# Mutating a minibinder against a Nudix hydrolase domain

The binder covered a target surface where several strands met their flanking loops and helices, mixing acidic and basic side chains with hydrophobic patches. The target was a Nudix hydrolase domain-containing protein from Actinomycetes, and the binder was a 76-residue minibinder with two helices and a C-terminal tail. Every structure and binding effect described here was predicted by computation rather than measured.

Target sequence: MPTPEFILALRDMIGVHPLWLPGVKAVVTDDGGRLLLVRRADNGRWTVPAGIVEPGEEPAMTAVREVQEETGVIVRVSHLAGVGTTAPVVYPNGDHAQYLDVVMACEYVSGEARVNDDENLEVRWFESDALPELPPLHRRAIEWALDPHARAHFVPEPAGDDH

Starting binder: NKEEIKLVMEKKLVAFRQIDALEERIARARARGGRAAEREIEEIRAEMEEIYQYIDILLIIYYALRAGRPPKYTLQ

The predicted pose of the binder on its target:
């Protein structure tokens, strides 16, 4: 939810210079196959819960923490869905970043889905056949996590297999 | 100023839901086709533009209320 202390320390040293950061996307499903999505306050787009792996944290721990922080929902990680990268992003204050994109497939355990931070406008369960429009890499994350073989995906080359 | 941020977020949510409804109307009109549908779509886009201008104002207020807080780093 808040910017991690280690990022603040790096920014004090390097300003807006591009940072390469380890990111996690959490694709959360319930027993009925619904997907948990959050709607960003800044641009109103629907996305999966996501955040940065903090020092000392495993990516699975990041997924569980970010889902709880954003939605109040408790999950467990079922498998690594895949690994890729994101495009570079420039934040409103000029900070440049780009992410290693680790996708975790997660299963609902408990809790009522709600807006649980000040960075999201809505939190909702969606039927998998009635998803809203999603950014391409969030759509990819869902496709990877819903692969019935539960294999970890990767991107070997620009025209590589997305399935 | 938590109360003000919450109010702005509630207004942004209402505005984005209005955009959602207008996009659904465009999709239905596009499926019908014809000159009447094209005029309807043009009118809806004009309404959306006004709502987007309002959303831009709300975004300015949102960032002003958060002045001095670093951006949330979120994967795209």
């Amino acid at each position: 939810m808040p910017t991690p202390e280690f990022i603040l320390a790096l920014r004090d040293m390097i300003g807006v210079h591009p940072l390469w950061l380890p990111g996690v996307k959490a694709v959360v499903t319930d027993d009925g196959g619904r997907l948990l999505l959050v709607r960003r306050a800044d641009n109103g787009r629907w996305t999966v819960p996501a955040g940065i792996v903090e020092p000392g944290e495993e990516p699975a721990m990041t997924a569980v923490r970010e889902v709880q922080e954003e939605t109040g929902v408790i999950v467990r990680v079922s498998h690594l869905a895949g690994v890729g990268t994101t495009a570079p992003v420039v934040y409103p204050n000029g900070d440049h970043a780009q992410y290693l994109d680790v996708v975790m497939a997660c299963e609902y355990v408990s809790g009522e889905a709600r807006v649980n931070d000040d960075e999201n406008l809505e939190v909702r369960w969606f039927e998998s056949d009635a998803l809203p429009e999603l950014p391409p890499l969030h759509r990819r994350a869902i496709e990877w996590a819903l692969d019935p073989h539960a294999r970890a995906h990767f991107v070997p080359e620009p025209a590589g297999d997305d399935h | 100023n938590k109360e003000e941020i919450k109010l702005v977020m509630e207004k942004k949510l209402v505005a984005f839901r209005q955009i959602d409804a207008l996009e659904e109307r465009i999709a239905r009109a596009r499926a019908r086709g014809g000159r009447a549908a094209e005029r309807e779509i043009e009118e809806i886009r004009a309404e959306m533009e006004e709502i987007y201008q309002y959303i831009d104002i709300l975004l300015i207020i949102y960032y002003a209320l958060r002045a001095g807080r670093p951006p949330k780093y979120t994967l795209q």

Each round mutated the incumbent, the best design so far, and compared the variant with it. All mutations were in the binder.

## 1. K12→A/R69→L

The pair K12→A/R69→L was predicted to be damaging. On helix 1, K12 had hydrogen-bonded to the backbone of target A41 and rested against target L121, which alanine only grazed. In the tail, leucine lost R69's salt bridge to target D118. Either missing polar contact could have mattered.

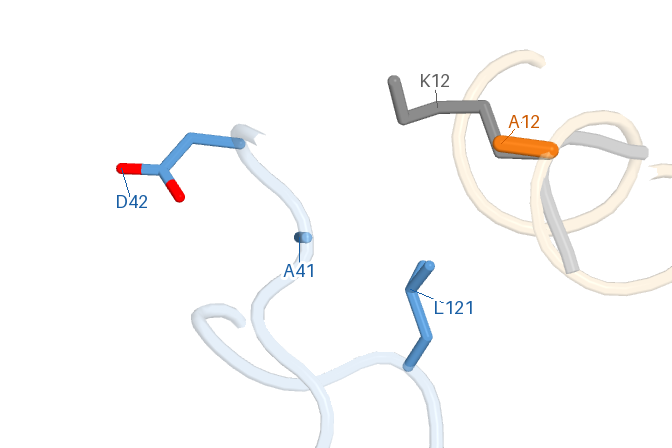
K12→A near target A41, D42 and L121, with the old side chain gray, the new one orange and target residues blue. In every panel, a dashed line is a polar contact in that particular model; the description keeps to bonds found in a majority of the models.

## 2. Y62→R/K72→I

Computed binding went down with Y62→R/K72→I. Position 62, on helix 2, traded a hydrogen bond to target E119 for one to the backbone of target D118. In the tail, isoleucine still touched E119 but could not replace K72's salt bridges to target E70 and D117. Neither mutation's share was isolated.

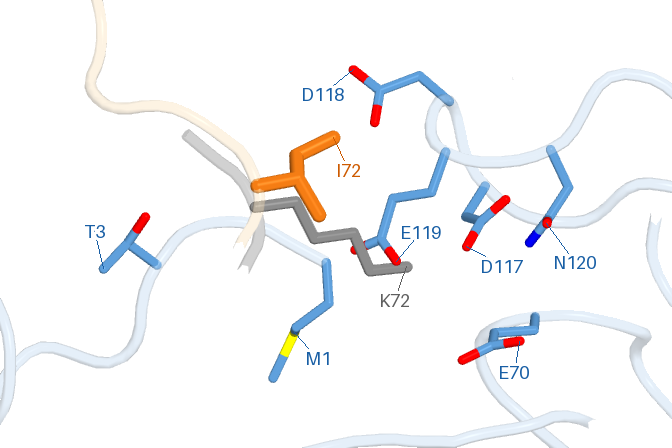
K72→I beside target E70, D117, D118 and E119.

## 3. F16→Q/P71→L

F16→Q/P71→L brought a large predicted loss. F16, on helix 1, had lain against target R39, N43, G44 and L121, while tail residue P71 met target Y91 and N93. The variant could not be placed reliably, so its new contacts were unknown.

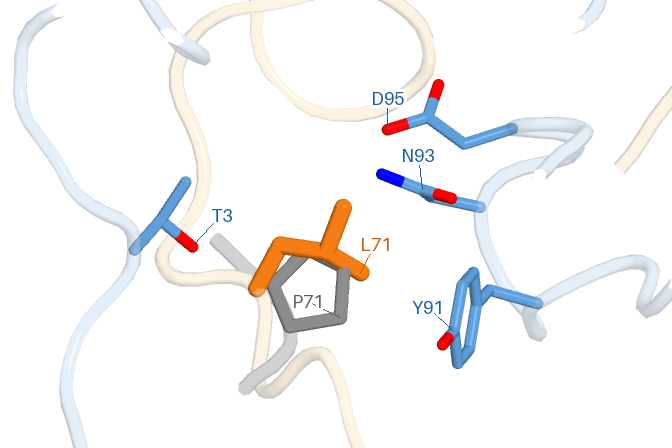
P71→L with target T3, Y91, N93 and D95.

## 4. L13→F

The calculation strongly disfavored L13→F. Leucine had sat on helix 1 against target L121 and E122, and no dependable binding mode emerged with phenylalanine. A rigid aromatic ring may have been too bulky there.

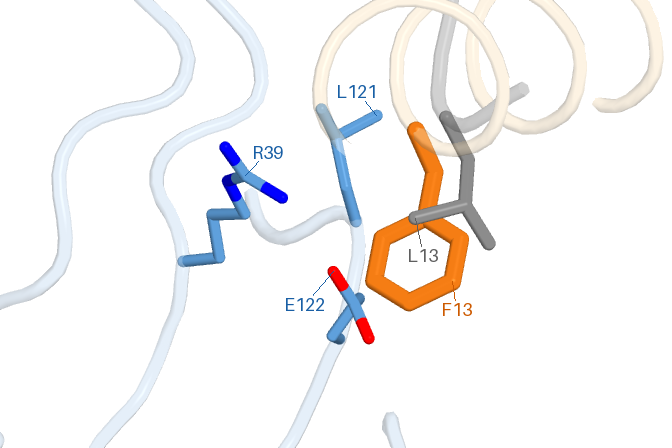
L13→F laid onto the earlier design's pose, near target R39, L121 and E122.

## 5. L13→W/K72→F

L13→W/K72→F was predicted to be severely damaging, and the binder's placement became uncertain. Tryptophan put a still larger ring where leucine had met target L121 and E122, consistent with crowding. However, K72→F also removed the charge that had paired with target E70 and D117.

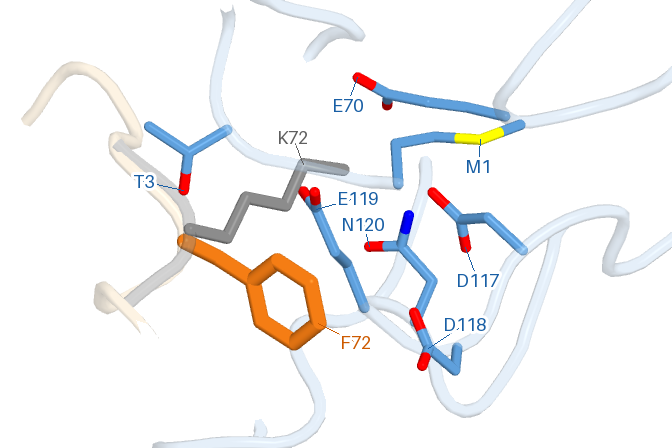
K72→F near target E70, D117, D118 and E119.

## 6. R66→F/P71→I

The tail mutations R66→F/P71→I gave a predicted loss. Phenylalanine found no lasting contact in place of R66's salt bridges to target D118 and E119. Isoleucine kept proline's contacts and added target P92, making the lost charge the likelier cause, although neighboring tail contacts also loosened.

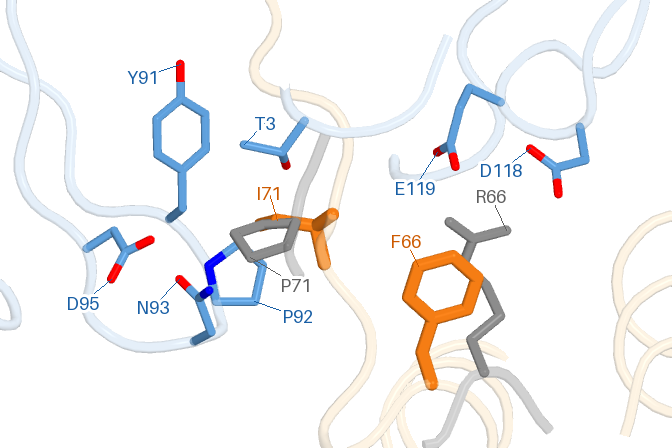
R66→F and P71→I with target Y91, P92, N93, D118 and E119.

## 7. P71→L/T74→Q

P71→L/T74→Q was predicted to be tolerated, without displacing the incumbent. Both positions kept their packing and their backbone hydrogen bonds, 71 to target T3 and 74 to target Y91. Main-chain bonds can survive a change of side chain. In hindsight, this cast suspicion on F16→Q in round 3.

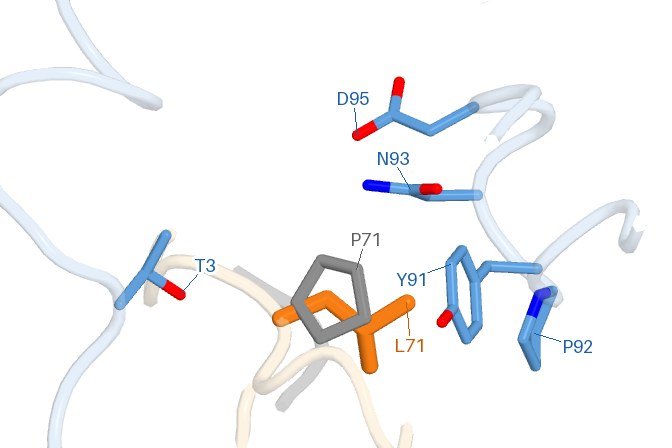
P71→L beside target T3, Y91, P92 and N93.

## 8. L59→I

Computed binding was essentially unchanged by L59→I, and the starting design remained the incumbent. On helix 2, leucine had leaned on target D42, whereas its isomer only brushed it. That contact apparently contributed little in this pose.

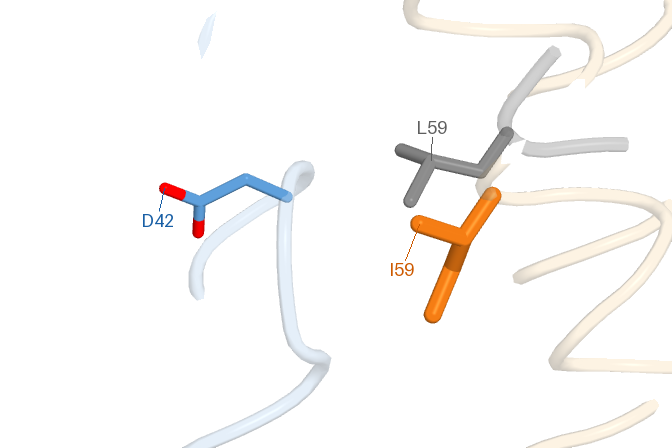
L59→I next to target D42.

## 9. L13→R/L75→K

L13→R/L75→K produced a predicted gain and became the incumbent. L75 had nestled among target G23, V24, K25, G51, Y99 and D101. Lysine instead lay along target V38, T47 and A50 and formed a salt bridge with target E70, using both its hydrocarbon stem and its charged tip. R13 gave up leucine's contacts with target L121 and E122.

The pose shifted too, bringing binder E23 against target P132 and E133. The gain may have owed as much to this rearrangement as to either side chain.

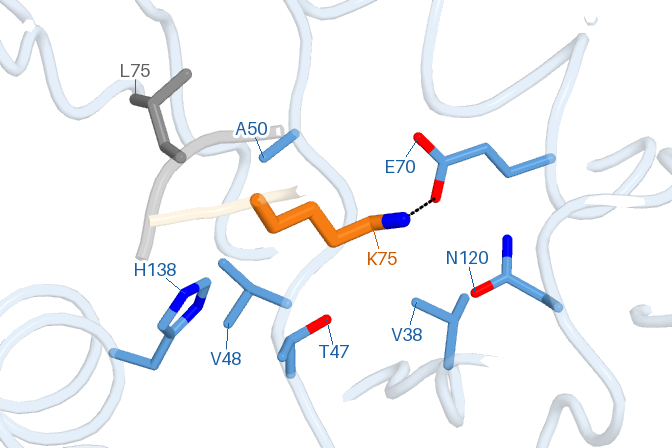
L75→K among target V38, T47, A50 and E70.

## 10. K12→E/Y73→G

Computed binding went down sharply with K12→E/Y73→G, and no trustworthy complex emerged. Tail residue Y73 had fitted against target I7, L21, I52 and Y91 while hydrogen-bonding to target R11 and D95. Glycine removed that whole side chain. Glutamate, meanwhile, could not donate K12's hydrogen bonds to the backbone of target A41 and D42.

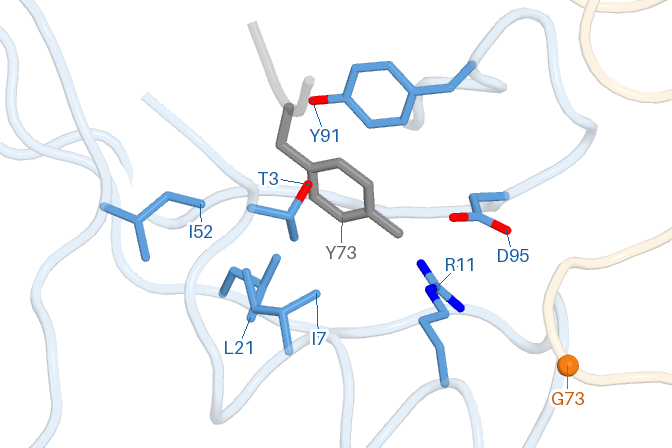
Y73→G laid onto the earlier design's pose, with target I7, R11, Y91 and D95.

## 11. K75→Q

On its own, K75→Q was strongly disfavored by the calculation. Glutamine lost the salt bridge to target E70 and moved to the site leucine had occupied, hydrogen-bonding to target D101 and the backbone of target V24. The pose shifted, and binder E23 left target P132. Lysine may therefore have been holding this incumbent in its orientation.

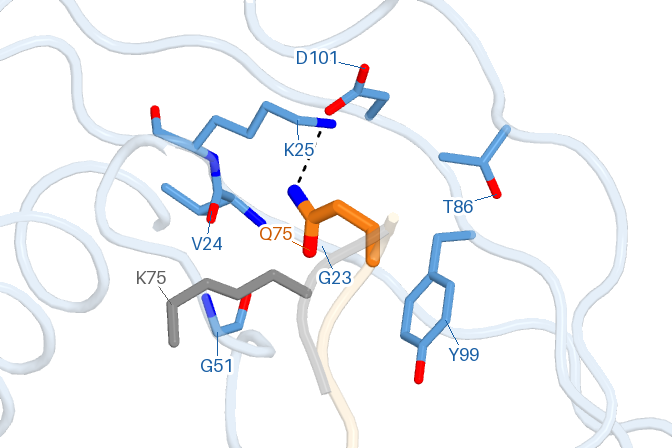
K75→Q with target G23, V24, K25, Y99 and D101.

## 12. Y73→L

Y73→L was predicted to be damaging. Leucine still touched target I7, Y91 and D95, but no longer reached target L21 or I52 and made no hydrogen bonds to target R11 and D95. Hydrophobic bulk alone seemed insufficient at a site suited to both a ring and a hydroxyl.

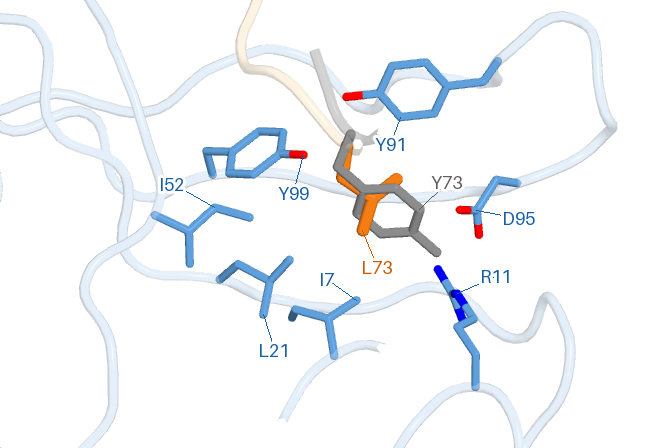
Y73→L among target I7, R11, L21, I52, Y91 and D95.

## 13. F16→R/E49→K

A large predicted loss followed F16→R/E49→K, leaving the binding mode unresolved. F16 had covered target A41, N43, G44 and L121, and E49 on helix 2 had formed a salt bridge with target R45. Placing positive charges near that arginine plausibly turned attraction into repulsion.

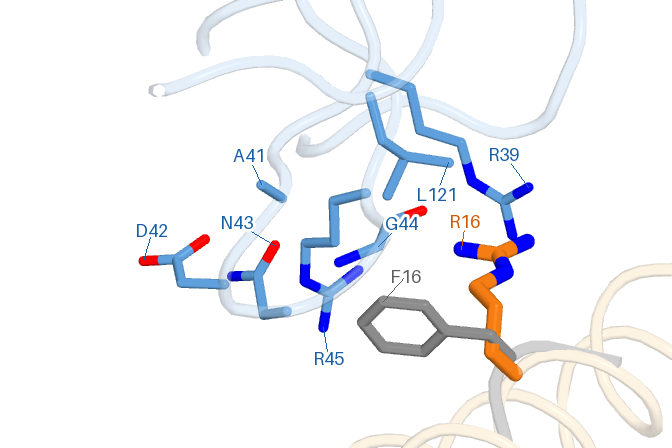
F16→R laid onto the earlier design's pose, near target A41, N43, G44, R45 and L121.

## 14. L59→A

The calculation disfavored L59→A. In the incumbent's pose, leucine spanned target D42, N43 and P92, and alanine was too short to keep those contacts. Binder K12 also lost its hydrogen bond to the D42 backbone, suggesting that leucine helped seat this region.

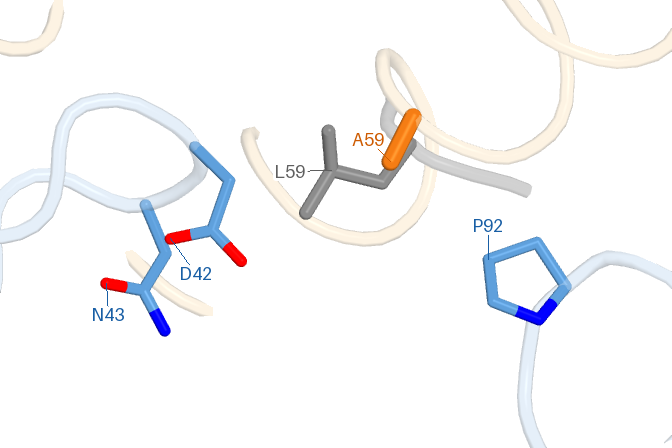
L59→A beside target D42, N43 and P92.

## 15. L59→R

With L59→R, computed binding went down steeply. Arginine only skimmed target D42 and left target N43 and P92. The binder shifted, taking its E23 away from target P132 and E133. Together with the isoleucine and alanine variants, this suggested a preference for a medium-sized hydrophobic side chain.

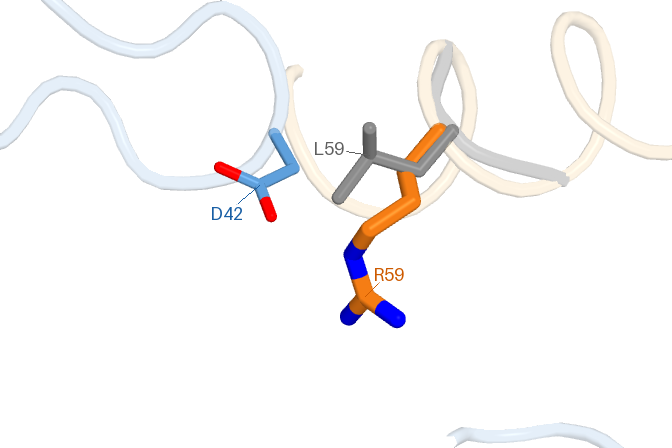
L59→R near target D42, with the old binder laid onto the new pose.

## 16. K72→L

K72→L was predicted to be advantageous and was carried forward. Lysine's salt bridge, by now with target D118, disappeared. Leucine kept contact with target E119, added target D42 and made a backbone hydrogen bond to target R40, while binder P70 and Y73 settled against target T3. Better seating of the tail apparently outweighed the lost charge. The earlier isoleucine and phenylalanine had come with other mutations and a different incumbent, so they were no clean test of hydrophobicity here.

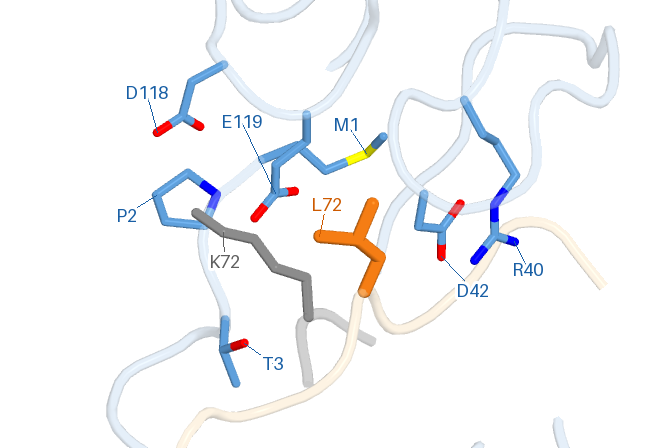
K72→L with target R40, D42, D118 and E119.

## 17. R45→Y/P71→V

R45→Y/P71→V caused a large predicted loss. The binder's own R45, on helix 2, had formed a salt bridge with target E133, which tyrosine could touch but not neutralize. Binder E23 also lost its hold on target P132 and E133. Valine preserved proline's contacts with target Y91 and N93, so the missing arginine was the more plausible cause.

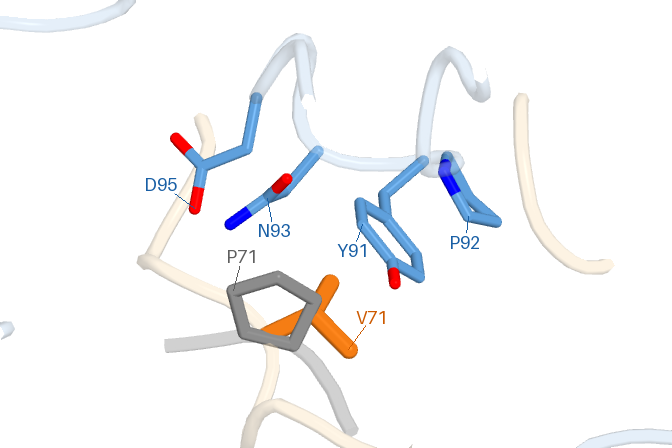
P71→V near target Y91, P92, N93 and D95.

## 18. F16→I/K75→Q

Computed binding went up with F16→I/K75→Q, making this variant the incumbent. Of phenylalanine's contacts, isoleucine kept only target G44. Glutamine gave up the salt bridge to target E70, settled against target G23 and Y99, and hydrogen-bonded to the backbone of target V24.

These contacts did not readily explain the gain. Unlike in round 11, K75→Q came without a shift in pose, perhaps because I16, L72 or both had made the lysine dispensable.

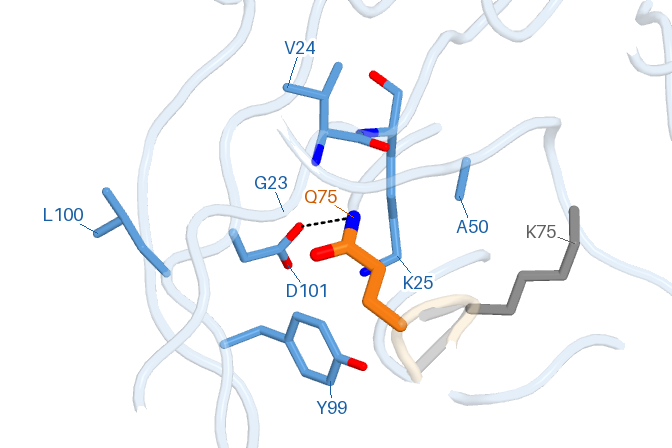
K75→Q beside target G23, V24, K25 and Y99.

## 19. Y73→K

Y73→K was predicted to be highly damaging and was not kept. Lysine abandoned tyrosine's site among target T3, I7, R11, Y91 and D95 for a salt bridge with target E119. Binder L72 lost its contacts with target R40 and D42, suggesting that tyrosine had anchored the neighboring tail as well.

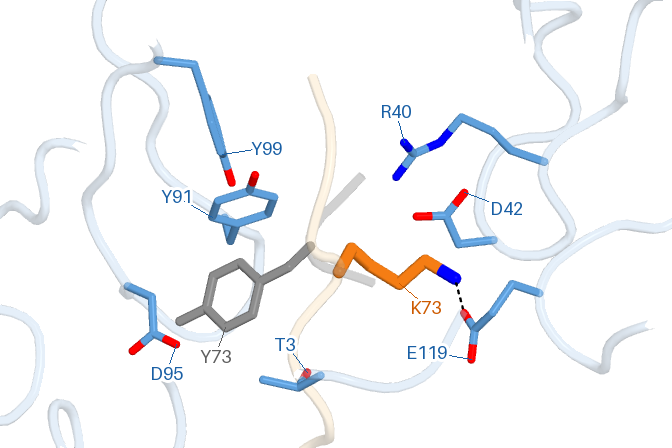
Y73→K with target T3, Y91, D95 and E119.

## The best design and what the target favored

The best design came from round 18 and carried L13→R/F16→I/K72→L/L75→Q. It showed a large predicted gain over the start, with a confidently modelled interface.

Final binder: NKEEIKLVMEKKRVAIRQIDALEERIARARARGGRAAEREIEEIRAEMEEIYQYIDILLIIYYALRAGRPPLYTQQ

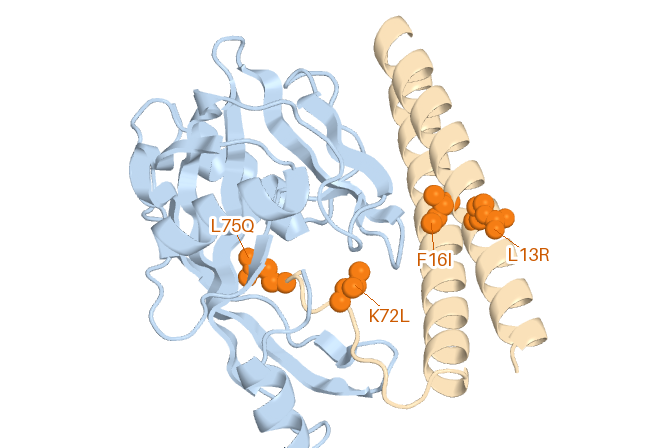
The final complex, with the target pale blue, the binder pale orange and side chains that differ from the start as orange spheres.

In the binder's tail, the predictions favored tyrosine at 73, packed against target I7 and Y91 and hydrogen-bonded to target R11 and D95. Neither leucine nor lysine could substitute. Leucine was preferred over lysine at 72, and backbone hydrogen bonds tied the tail to target K25, R40 and Y91. Position 75 depended on context, with glutamine favored only in the design that also had I16 and L72.

On the helices, the calculation favored a medium-sized hydrophobic residue at 59, facing target D42, N43 and P92, over alanine or arginine. It disfavored aromatic rings at 13. Paired mutations suggested, less firmly, keeping 16 hydrophobic, keeping a hydrogen-bond donor at 12, and preserving the salt bridges from binder R45 to target E133 and from binder E49 to target R45. Overall, the predictions favored a closely seated tail and helices that reached target P132 and E133, and they disfavored the variants that pulled away from that patch.